User: The target is a LysR family transcriptional regulator from Pseudomonadota, possibly just one domain of it.

Target sequence: MFDPRLLRAFVTIFESGSFTAAADKLHLTQSTISQQLARLEESVGHSLIDRTARPLQLTASGEYLIGYAQRILTLQQEAEAVLKDPAGSIPIP

Starting nanobody, numbered sequentially along the chain: QVQLVESGGGLVQAEGSLRLSCLVSGDIGSVYILGWYRQAPGKQREFVARIFNTGTIHYADSVRGRFTISKDNSKKTLYLQMGSLQPEDTAVYYCRLLPLGLYWGQGTQVTVSS

Predicted complex (target, then binder):
């Protein structure tokens, strides 16, 4: 359900305000980022972004998810930074 | 927990200015979206402006160029500077925090006379 790539597409589309800007930021095509959002919406069973609003607005489900999405991505980045430590190993006594 | 308290509303003539404040109390963490919404009599609540913890800002088209959103992290205060006010801006203005966006305070009334 919460694939980090799909969550990042969601957050980036909303914050950037457009699919084109989000695609540029993530180095993806607009069609790829649109498909990633569609996959997330299908997985959660709800639309998350109201595409008819300017600037883009969150749906009720999107408002619920956005804070969790941002926290999940932040925690993932932190965990990955720890694992990329020069030692590259889990401490052993 | 978290509380949002709006202030700064009032009566102002068309073309006038007001600055709204929203005091944010409690621990909101480092990842958040703060925003202003408004509800005019007989209308649904609508988006006005929001600011992301990253500094990214969005405005509704109806206020772009006239309103400025900002925040002061040291005072834990969100601001909305409203300029070139028109009668159509008359509404109750609400502060909002995402993901705590289901909470709406009492709001602050802005009335713009012609």
């Amino acid at each position: 359900m919460f694939d980090p790539r799909l969550l990042r597409a969601f957050v980036t589309i909303f914050e950037s305000g457009s699919f084109t800007a989000a695609a540029d930021k993530l180095h993806l095509t607009q069609s790829t980022i649109s498909q990633q959002l569609a996959r997330l919406e299908e997985s959660v069973g709800h639309s998350l972004i109201d595409r008819t609003a300017r600037p883009l607005q969150l749906t009720a489900s999107g408002e619920y998810l956005i804070g969790y999405a941002q926290r999940i991505l932040t925690l993932q980045q932190e965990a990955e930074a720890v694992l990329k430590d020069p030692a590259g190993s889990i401490p052993i006594p | 927990q978290v509380q949002l308290v709006e202030s700064g509303g009032g009566l102002v003539q068309a073309e006038g200015s007001l600055r709204l404040s929203c005091l944010v109390s409690g621990d909101i963490g480092s990842v958040y979206i703060l925003g202003w919404y408004r509800q005019a009599p007989g209308k649904q609540r609508e988006f006005v402006a929001r600011i992301f913890n990253t500094g990214t800002i969005h405005y509704a088209d109806s206020v772009r160029g006239r309103f400025t959103i900002s925040k002061d992290n040291s005072k834990k205060t969100l601001y909305l500077q409203m300029g070139s006010l028109q009668p159509e801006d008359t509404a109750v203005y609400y502060c909002r925090l995402l993901p705590l966006g289901l909470y709406w305070g009492q709001g602050t009334q802005v009335t713009v006379s012609s």

Reply: The structures are computed, not measured, as is every verdict on whether a replacement strengthens, weakens or maintains binding.

User: What happens with histidine in place of the nanobody's Thr56 and leucine in place of its Pro99?

Reply: The pair is predicted to be strongly deleterious. Thr56, in CDR2, hydrogen-bonds to the target's Glu15, while Pro99, in CDR3, rests against the target's Gly67. The candidate has no reliable modelled complex, and either replacement could be responsible.

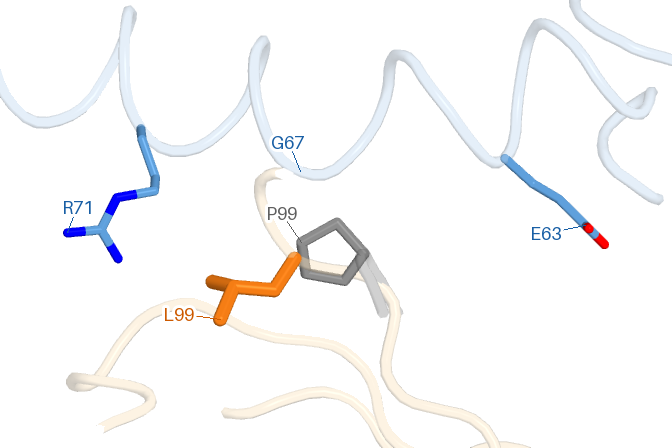
Leucine in place of Pro99 near target Glu63, Gly67 and Arg71, with old side chains gray, new ones orange and target residues blue. The close-ups each come from a single predicted structure, whose polar contacts are dashed; the description keeps to bonds found in a majority of the models.

User: And asparagine in place of Ile33, with alanine in place of Arg96?

Reply: This is expected to be a much weaker binder. Ile33, in CDR1, touches the target's Phe14, and Arg96, in CDR3, forms a salt bridge with the target's Glu63. No clear binding mode emerges, plausibly because a hydrophobic contact turns polar and a charge pair disappears.

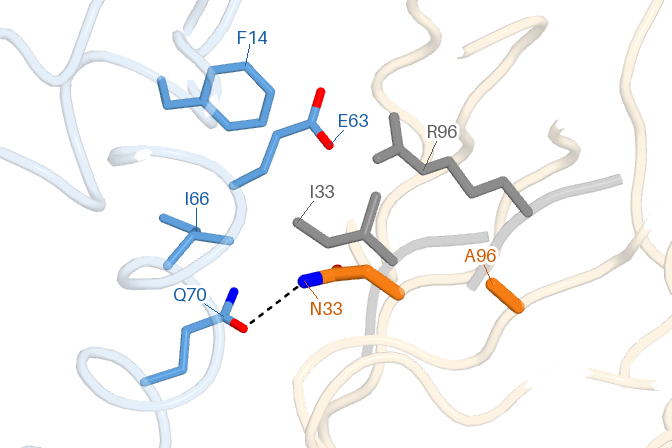
Asparagine in place of Ile33 and alanine in place of Arg96, with target Phe14 and Glu63.

User: What about arginine in place of Thr54?

Reply: It is predicted to be highly deleterious. Thr54, in CDR2, hydrogen-bonds to the target's Glu15. Arginine offers a complementary charge, yet the candidate cannot be placed reliably, which suggests that a short hydroxyl side chain fits better.

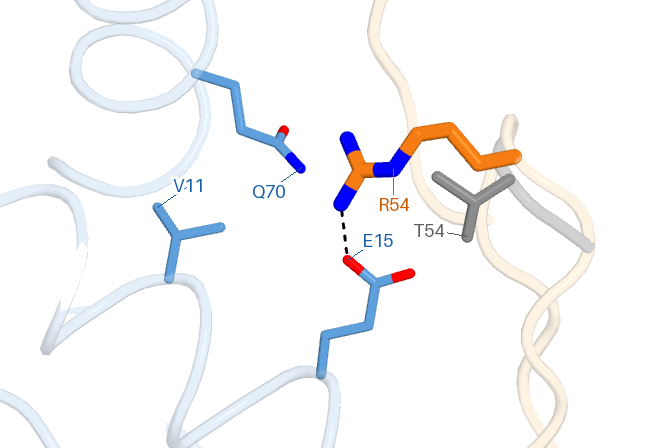
Arginine in place of Thr54, with target Val11, Glu15 and Gln70.

User: How does histidine in place of Ile33 fare with glutamate in place of Pro99?

Reply: The combination is predicted to be neutral. His33 keeps the contact with the target's Phe14, and Glu99 trades contact with the target's Gly67 for a salt bridge to its Arg71. The nanobody's Tyr32 takes over from Val31 against the target's Gln70. The new bridge brings no net gain, so the starting design remains the parent sequence.

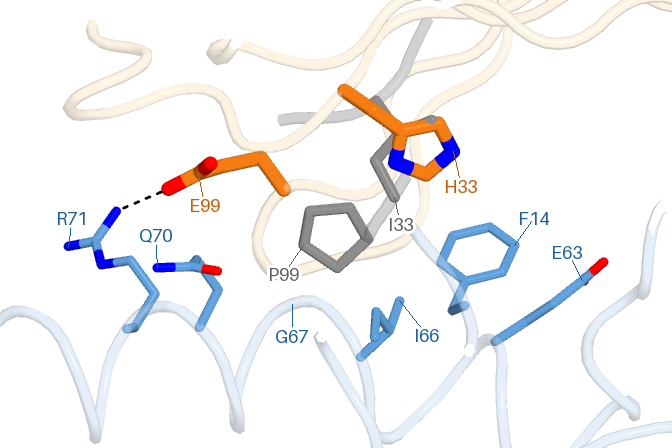
Glutamate in place of Pro99 and histidine in place of Ile33, with target Phe14, Gly67 and Arg71.

User: Suppose tyrosine goes in place of Arg50 and isoleucine in place of Phe52?

Reply: A far weaker binder is expected. Both CDR2 residues lie against the target's Phe14; Arg50 also hydrogen-bonds to the target's Gln57, and Phe52 touches its Glu15. The candidate's placement is uncertain, perhaps because both sides of this cluster change shape.

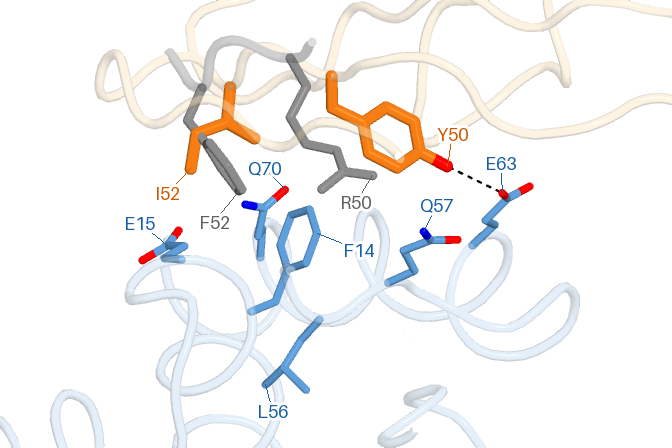
Tyrosine in place of Arg50 and isoleucine in place of Phe52, with target Phe14, Glu15 and Gln57.

User: What about isoleucine in place of Leu98 and glutamine in place of Pro99?

Reply: These are predicted to be strongly beneficial, and the candidate becomes the parent sequence. Ile98 sits against the target's Glu63 as leucine did, while Gln99 only grazes the Gly67 that proline rested on. The contacts don't explain the gain. Branching at 98 or a freer backbone at 99 might help CDR3 settle.

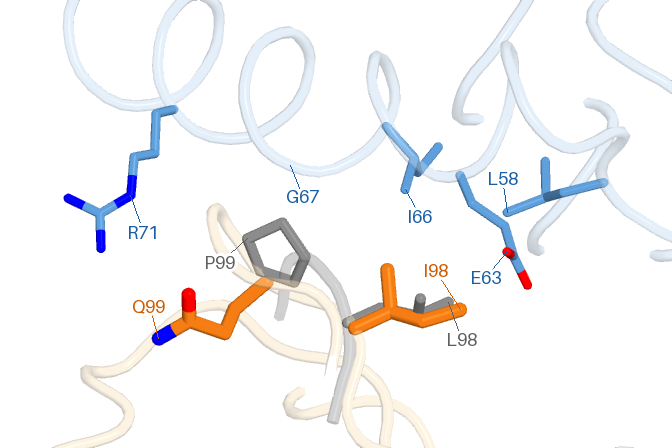
Isoleucine in place of Leu98 and glutamine in place of Pro99, with target Glu63 and Gly67.

User: And tyrosine in place of Arg50, with glycine in place of Leu102?

Reply: The prediction is strongly deleterious. Arg50's link to the target's Gln57 is at stake again, and glycine removes a CDR3 side chain that leans on the target's Glu63. Neither candidate carrying Tyr50 gives a dependable complex, though each has a second replacement.

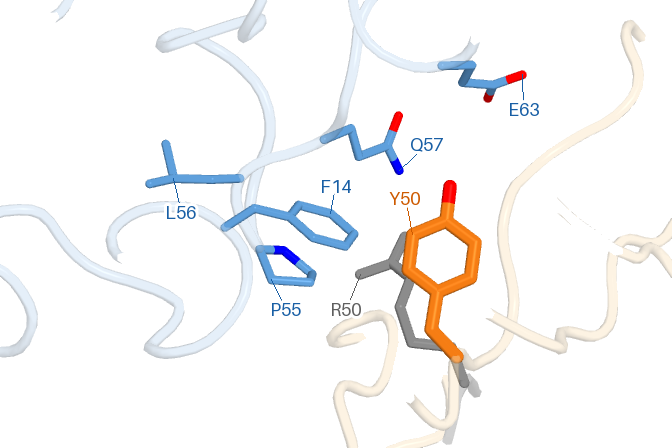
Tyrosine in place of Arg50, with target Phe14, Pro55 and Gln57.

User: What does proline in place of Ile28 do?

Reply: It is expected to make a much weaker binder. Ile28, in CDR1, has no consistent contact with the target, so lost contacts can't explain why the modelled complex becomes unreliable. An effect on loop shape is possible.

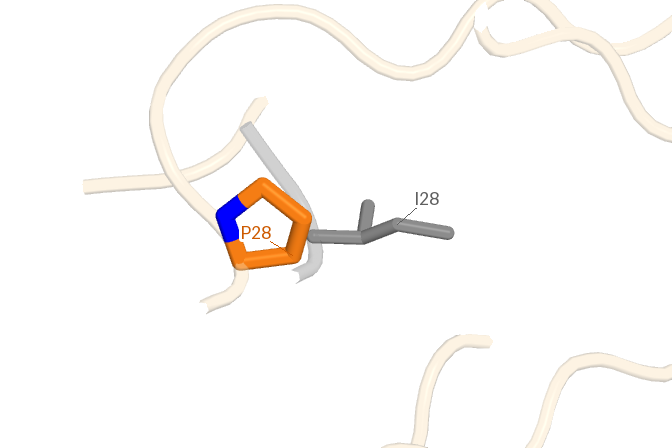
Proline in place of Ile28, with no target residue close enough to draw.

User: How about asparagine in place of Tyr59 and tyrosine in place of Leu102?

Reply: Together they are predicted to be very deleterious. Tyr59, in CDR2, only brushes the target's Pro55, whereas Leu102 lies against its Glu63. The larger ring at 102 may not fit, but without a trustworthy structure the cause stays open.

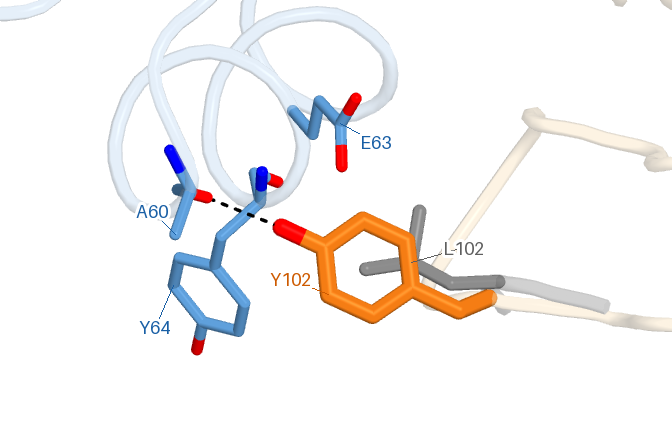
Tyrosine in place of Leu102, with target Ala60, Glu63 and Tyr64.

User: And aspartate in place of Ile98?

Reply: The result is expected to be a far weaker binder, with no settled position on the target. Ile98 touches the target's Glu63, so aspartate would replace a nonpolar contact with a negative charge beside another, a likely repulsion.

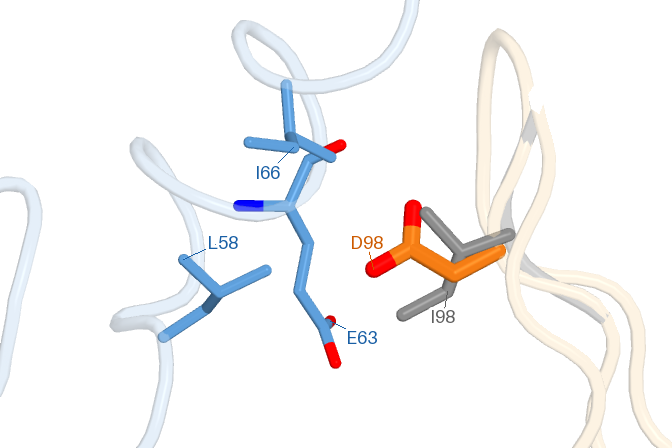
Aspartate in place of Ile98, overlaid on the parent's pose, with target Leu58, Glu63 and Ile66.

User: What about tyrosine in place of Phe52?

Reply: This is predicted to be strongly deleterious. Phe52 nestles against the target's Phe14 and Glu15. Adding only a hydroxyl leaves no convincing complex, suggesting little room or no partner for a polar tip.

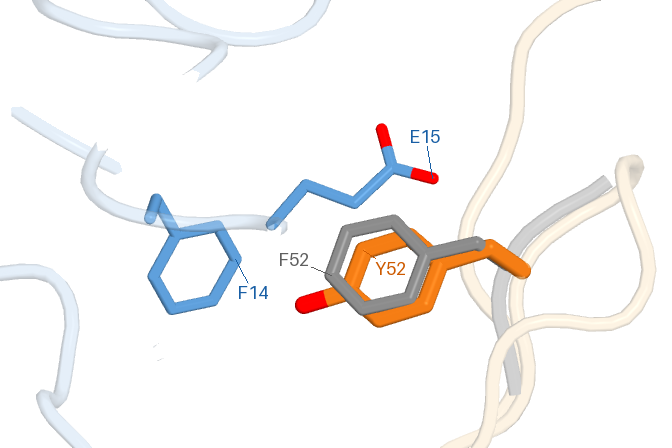
Tyrosine in place of Phe52, overlaid on the parent's pose, with target Phe14 and Glu15.

User: And serine in place of Thr56, with methionine in place of Leu102?

Reply: The candidate is expected to be a much weaker binder, and its orientation is unresolved. Serine keeps a hydroxyl for the target's Glu15 but lacks threonine's methyl, while methionine is more flexible than the leucine against the target's Glu63. Either could loosen the fit.

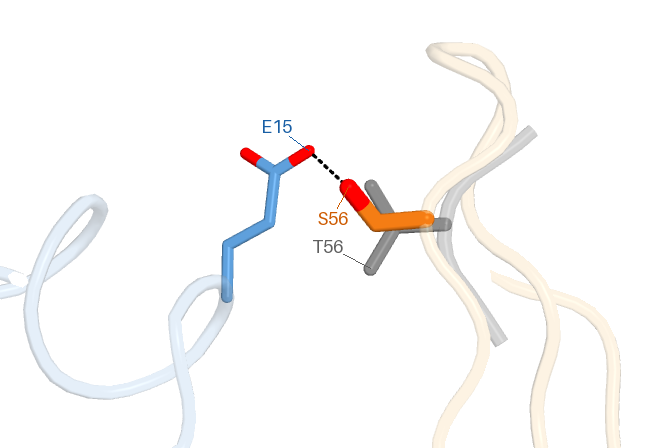
Serine in place of Thr56, with target Glu15.

User: What happens with serine in place of Gln99?

Reply: It is predicted to be beneficial and joins the parent sequence. Both residues make only glancing contact with the target's Gly67, so no new interaction accounts for the gain. A small polar side chain may simply suit this loop better.

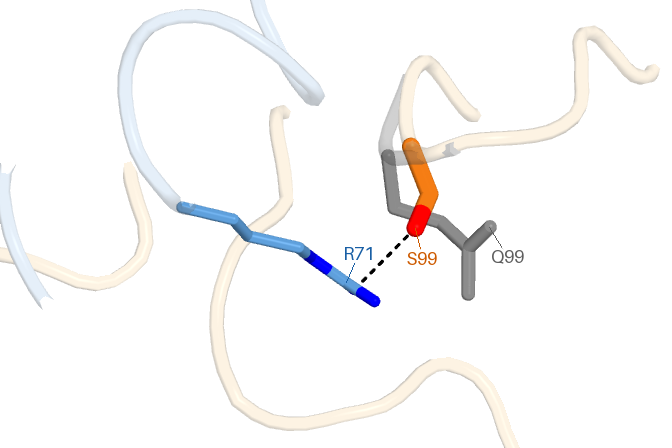
Serine in place of Gln99, with target Arg71.

User: What about proline in place of Ile28 together with leucine in place of Ile33?

Reply: A stronger binder is expected, and both enter the parent sequence. Pro28 stays clear of the target. Leu33 keeps isoleucine's contact with the target's Phe14 but gives up its Ile66. The nanobody's Tyr32 now meets Phe14, Ile66 and Gln70 of the target, while Val31 leaves Gln70. This rearrangement may explain the gain. Pro28 alone was predicted to be deleterious in an earlier parent, so its effect seems to depend on context.

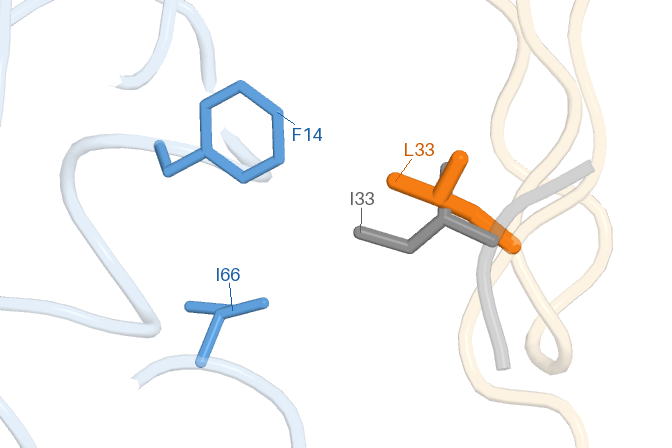
Leucine in place of Ile33, with target Phe14 and Ile66.

User: And arginine in place of Tyr59, with glycine in place of Leu100?

Reply: That is predicted to be deleterious. Arg59 skims the target's Pro55 much as tyrosine did. Leu100, in CDR3, covers Gly67, Tyr68 and Arg71 on a target helix, whereas glycine scarcely reaches Arg71. The lost packing is the likelier cause, though it isn't isolated.

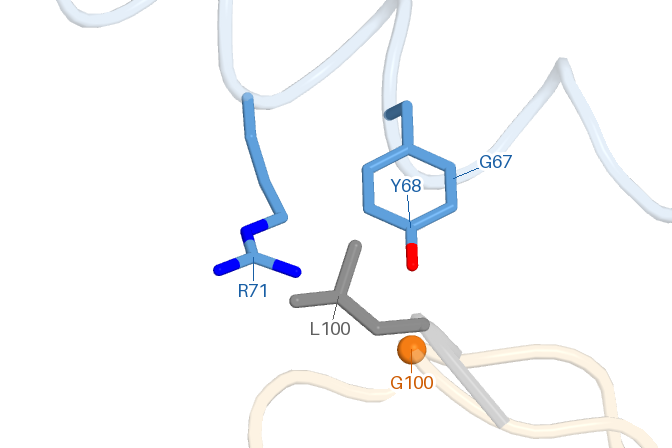
Glycine in place of Leu100, with target Gly67, Tyr68 and Arg71.

User: How does tyrosine in place of Leu102 do alone?

Reply: It is expected to give a much weaker binder. Leucine touches the target's Glu63; tyrosine also reaches its Tyr64, Gly67 and Tyr68, hydrogen-bonding to the backbone of Tyr64 and Gly67. However, the nanobody's Ile98 loses Glu63 and its Leu100 loses Gly67. The ring apparently gains contacts at its neighbors' expense.

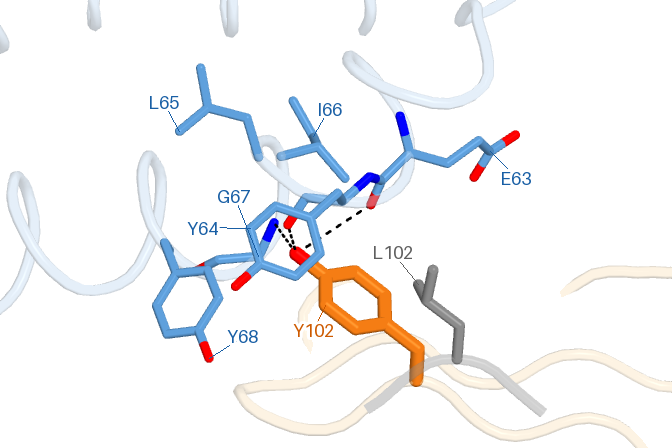
Tyrosine in place of Leu102, with target Glu63, Tyr64, Gly67 and Tyr68.

User: What about lysine in place of His58?

Reply: The replacement is predicted to be highly deleterious. His58, in CDR2, hydrogen-bonds to the backbone of the target's Glu15 and fits against that residue and the target's Pro55. Lysine yields no credible complex, probably because a flexible chain cannot reproduce the ring's geometry.

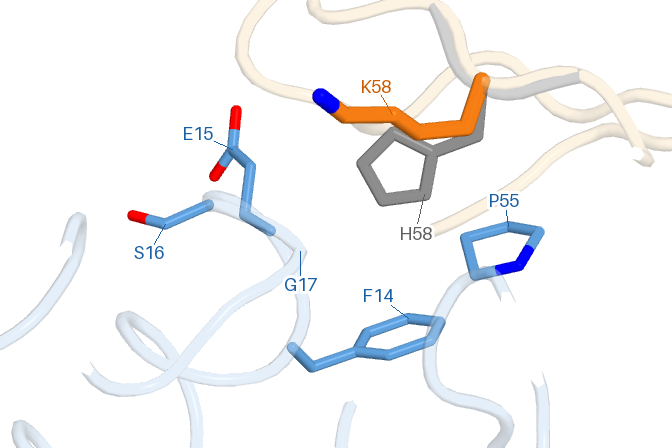
Lysine in place of His58, overlaid on the parent's pose, with target Glu15 and Pro55.

User: And phenylalanine in place of Tyr32, with tryptophan in place of Leu102?

Reply: A far weaker binder is expected. Phe32 keeps tyrosine's contacts and adds the target's Val11. Trp102 still touches the target's Glu63, now hydrogen-bonding to its backbone and reaching the adjacent Tyr64. The nanobody's Ile98 and Leu100 lose the same contacts as with Tyr102, which points to bulk at 102 without clearing Phe32.

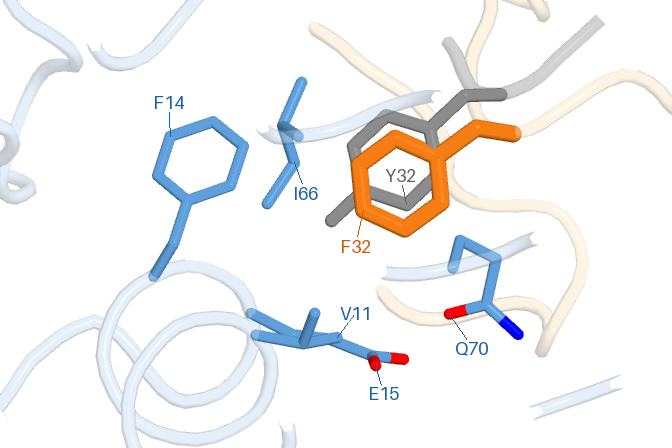
Phenylalanine in place of Tyr32, with target Val11, Phe14, Ile66 and Gln70.

User: What about glutamine in place of Arg50 and tyrosine in place of Thr56?

Reply: These are predicted to be deleterious. Gln50 hardly reaches the target's Phe14 and Gln57, both of which arginine engaged. Tyr56 hydrogen-bonds to the target's Lys25 instead of its Glu15, and the nanobody's Thr54 also loses Glu15. New hydrogen bonds from the nanobody's Tyr32 to Glu15 and Tyr37 to Gln57 apparently don't compensate.

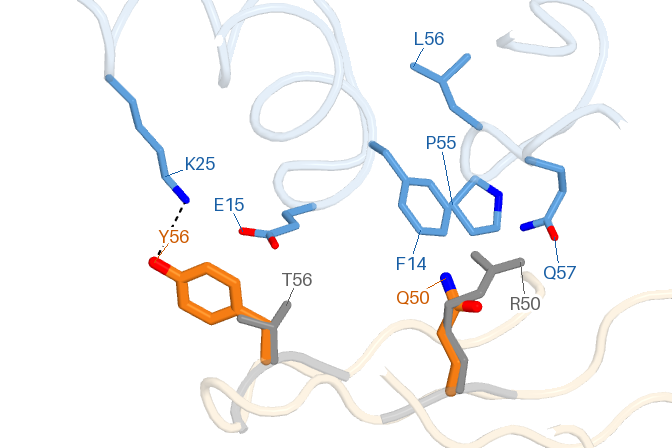
Glutamine in place of Arg50 and tyrosine in place of Thr56, with target Phe14, Glu15, Lys25 and Gln57.

User: Which design is best overall, and what does this target want?

Reply: The best carries Pro28, Leu33, Ile98 and Ser99. It has a confidently modelled interface and is expected to be a much stronger binder than the starting design.

Its sequence: QVQLVESGGGLVQAEGSLRLSCLVSGDPGSVYLLGWYRQAPGKQREFVARIFNTGTIHYADSVRGRFTISKDNSKKTLYLQMGSLQPEDTAVYYCRLISLGLYWGQGTQVTVSS

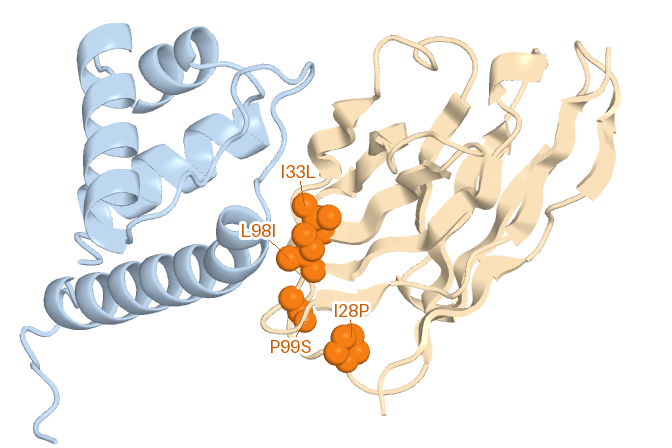
The whole final complex, target pale blue and nanobody pale orange, with side chains that differ from the start as orange spheres.

The predictions favor surrounding the target's Phe14 with the nanobody's aromatic Tyr32 and Phe52, aliphatic Leu33 and long Arg50, which also hydrogen-bonds to the target's Gln57. The target's Glu15 suits short hydroxyl side chains at nanobody positions 54 and 56 and a histidine at 58. Framework Phe47, never varied, covers the target's Pro55 and Gln57.

Along the target helix from Glu63 to Arg71, the predictions favor Arg96 for its salt bridge, medium aliphatic side chains at 98, 100 and 102, and a small polar residue at 99. They disfavor a negative charge at 98, large rings at 102, a hydroxyl on Phe52, and long positive side chains at 54 or 58. Extra contacts tend not to pay when they displace existing ones.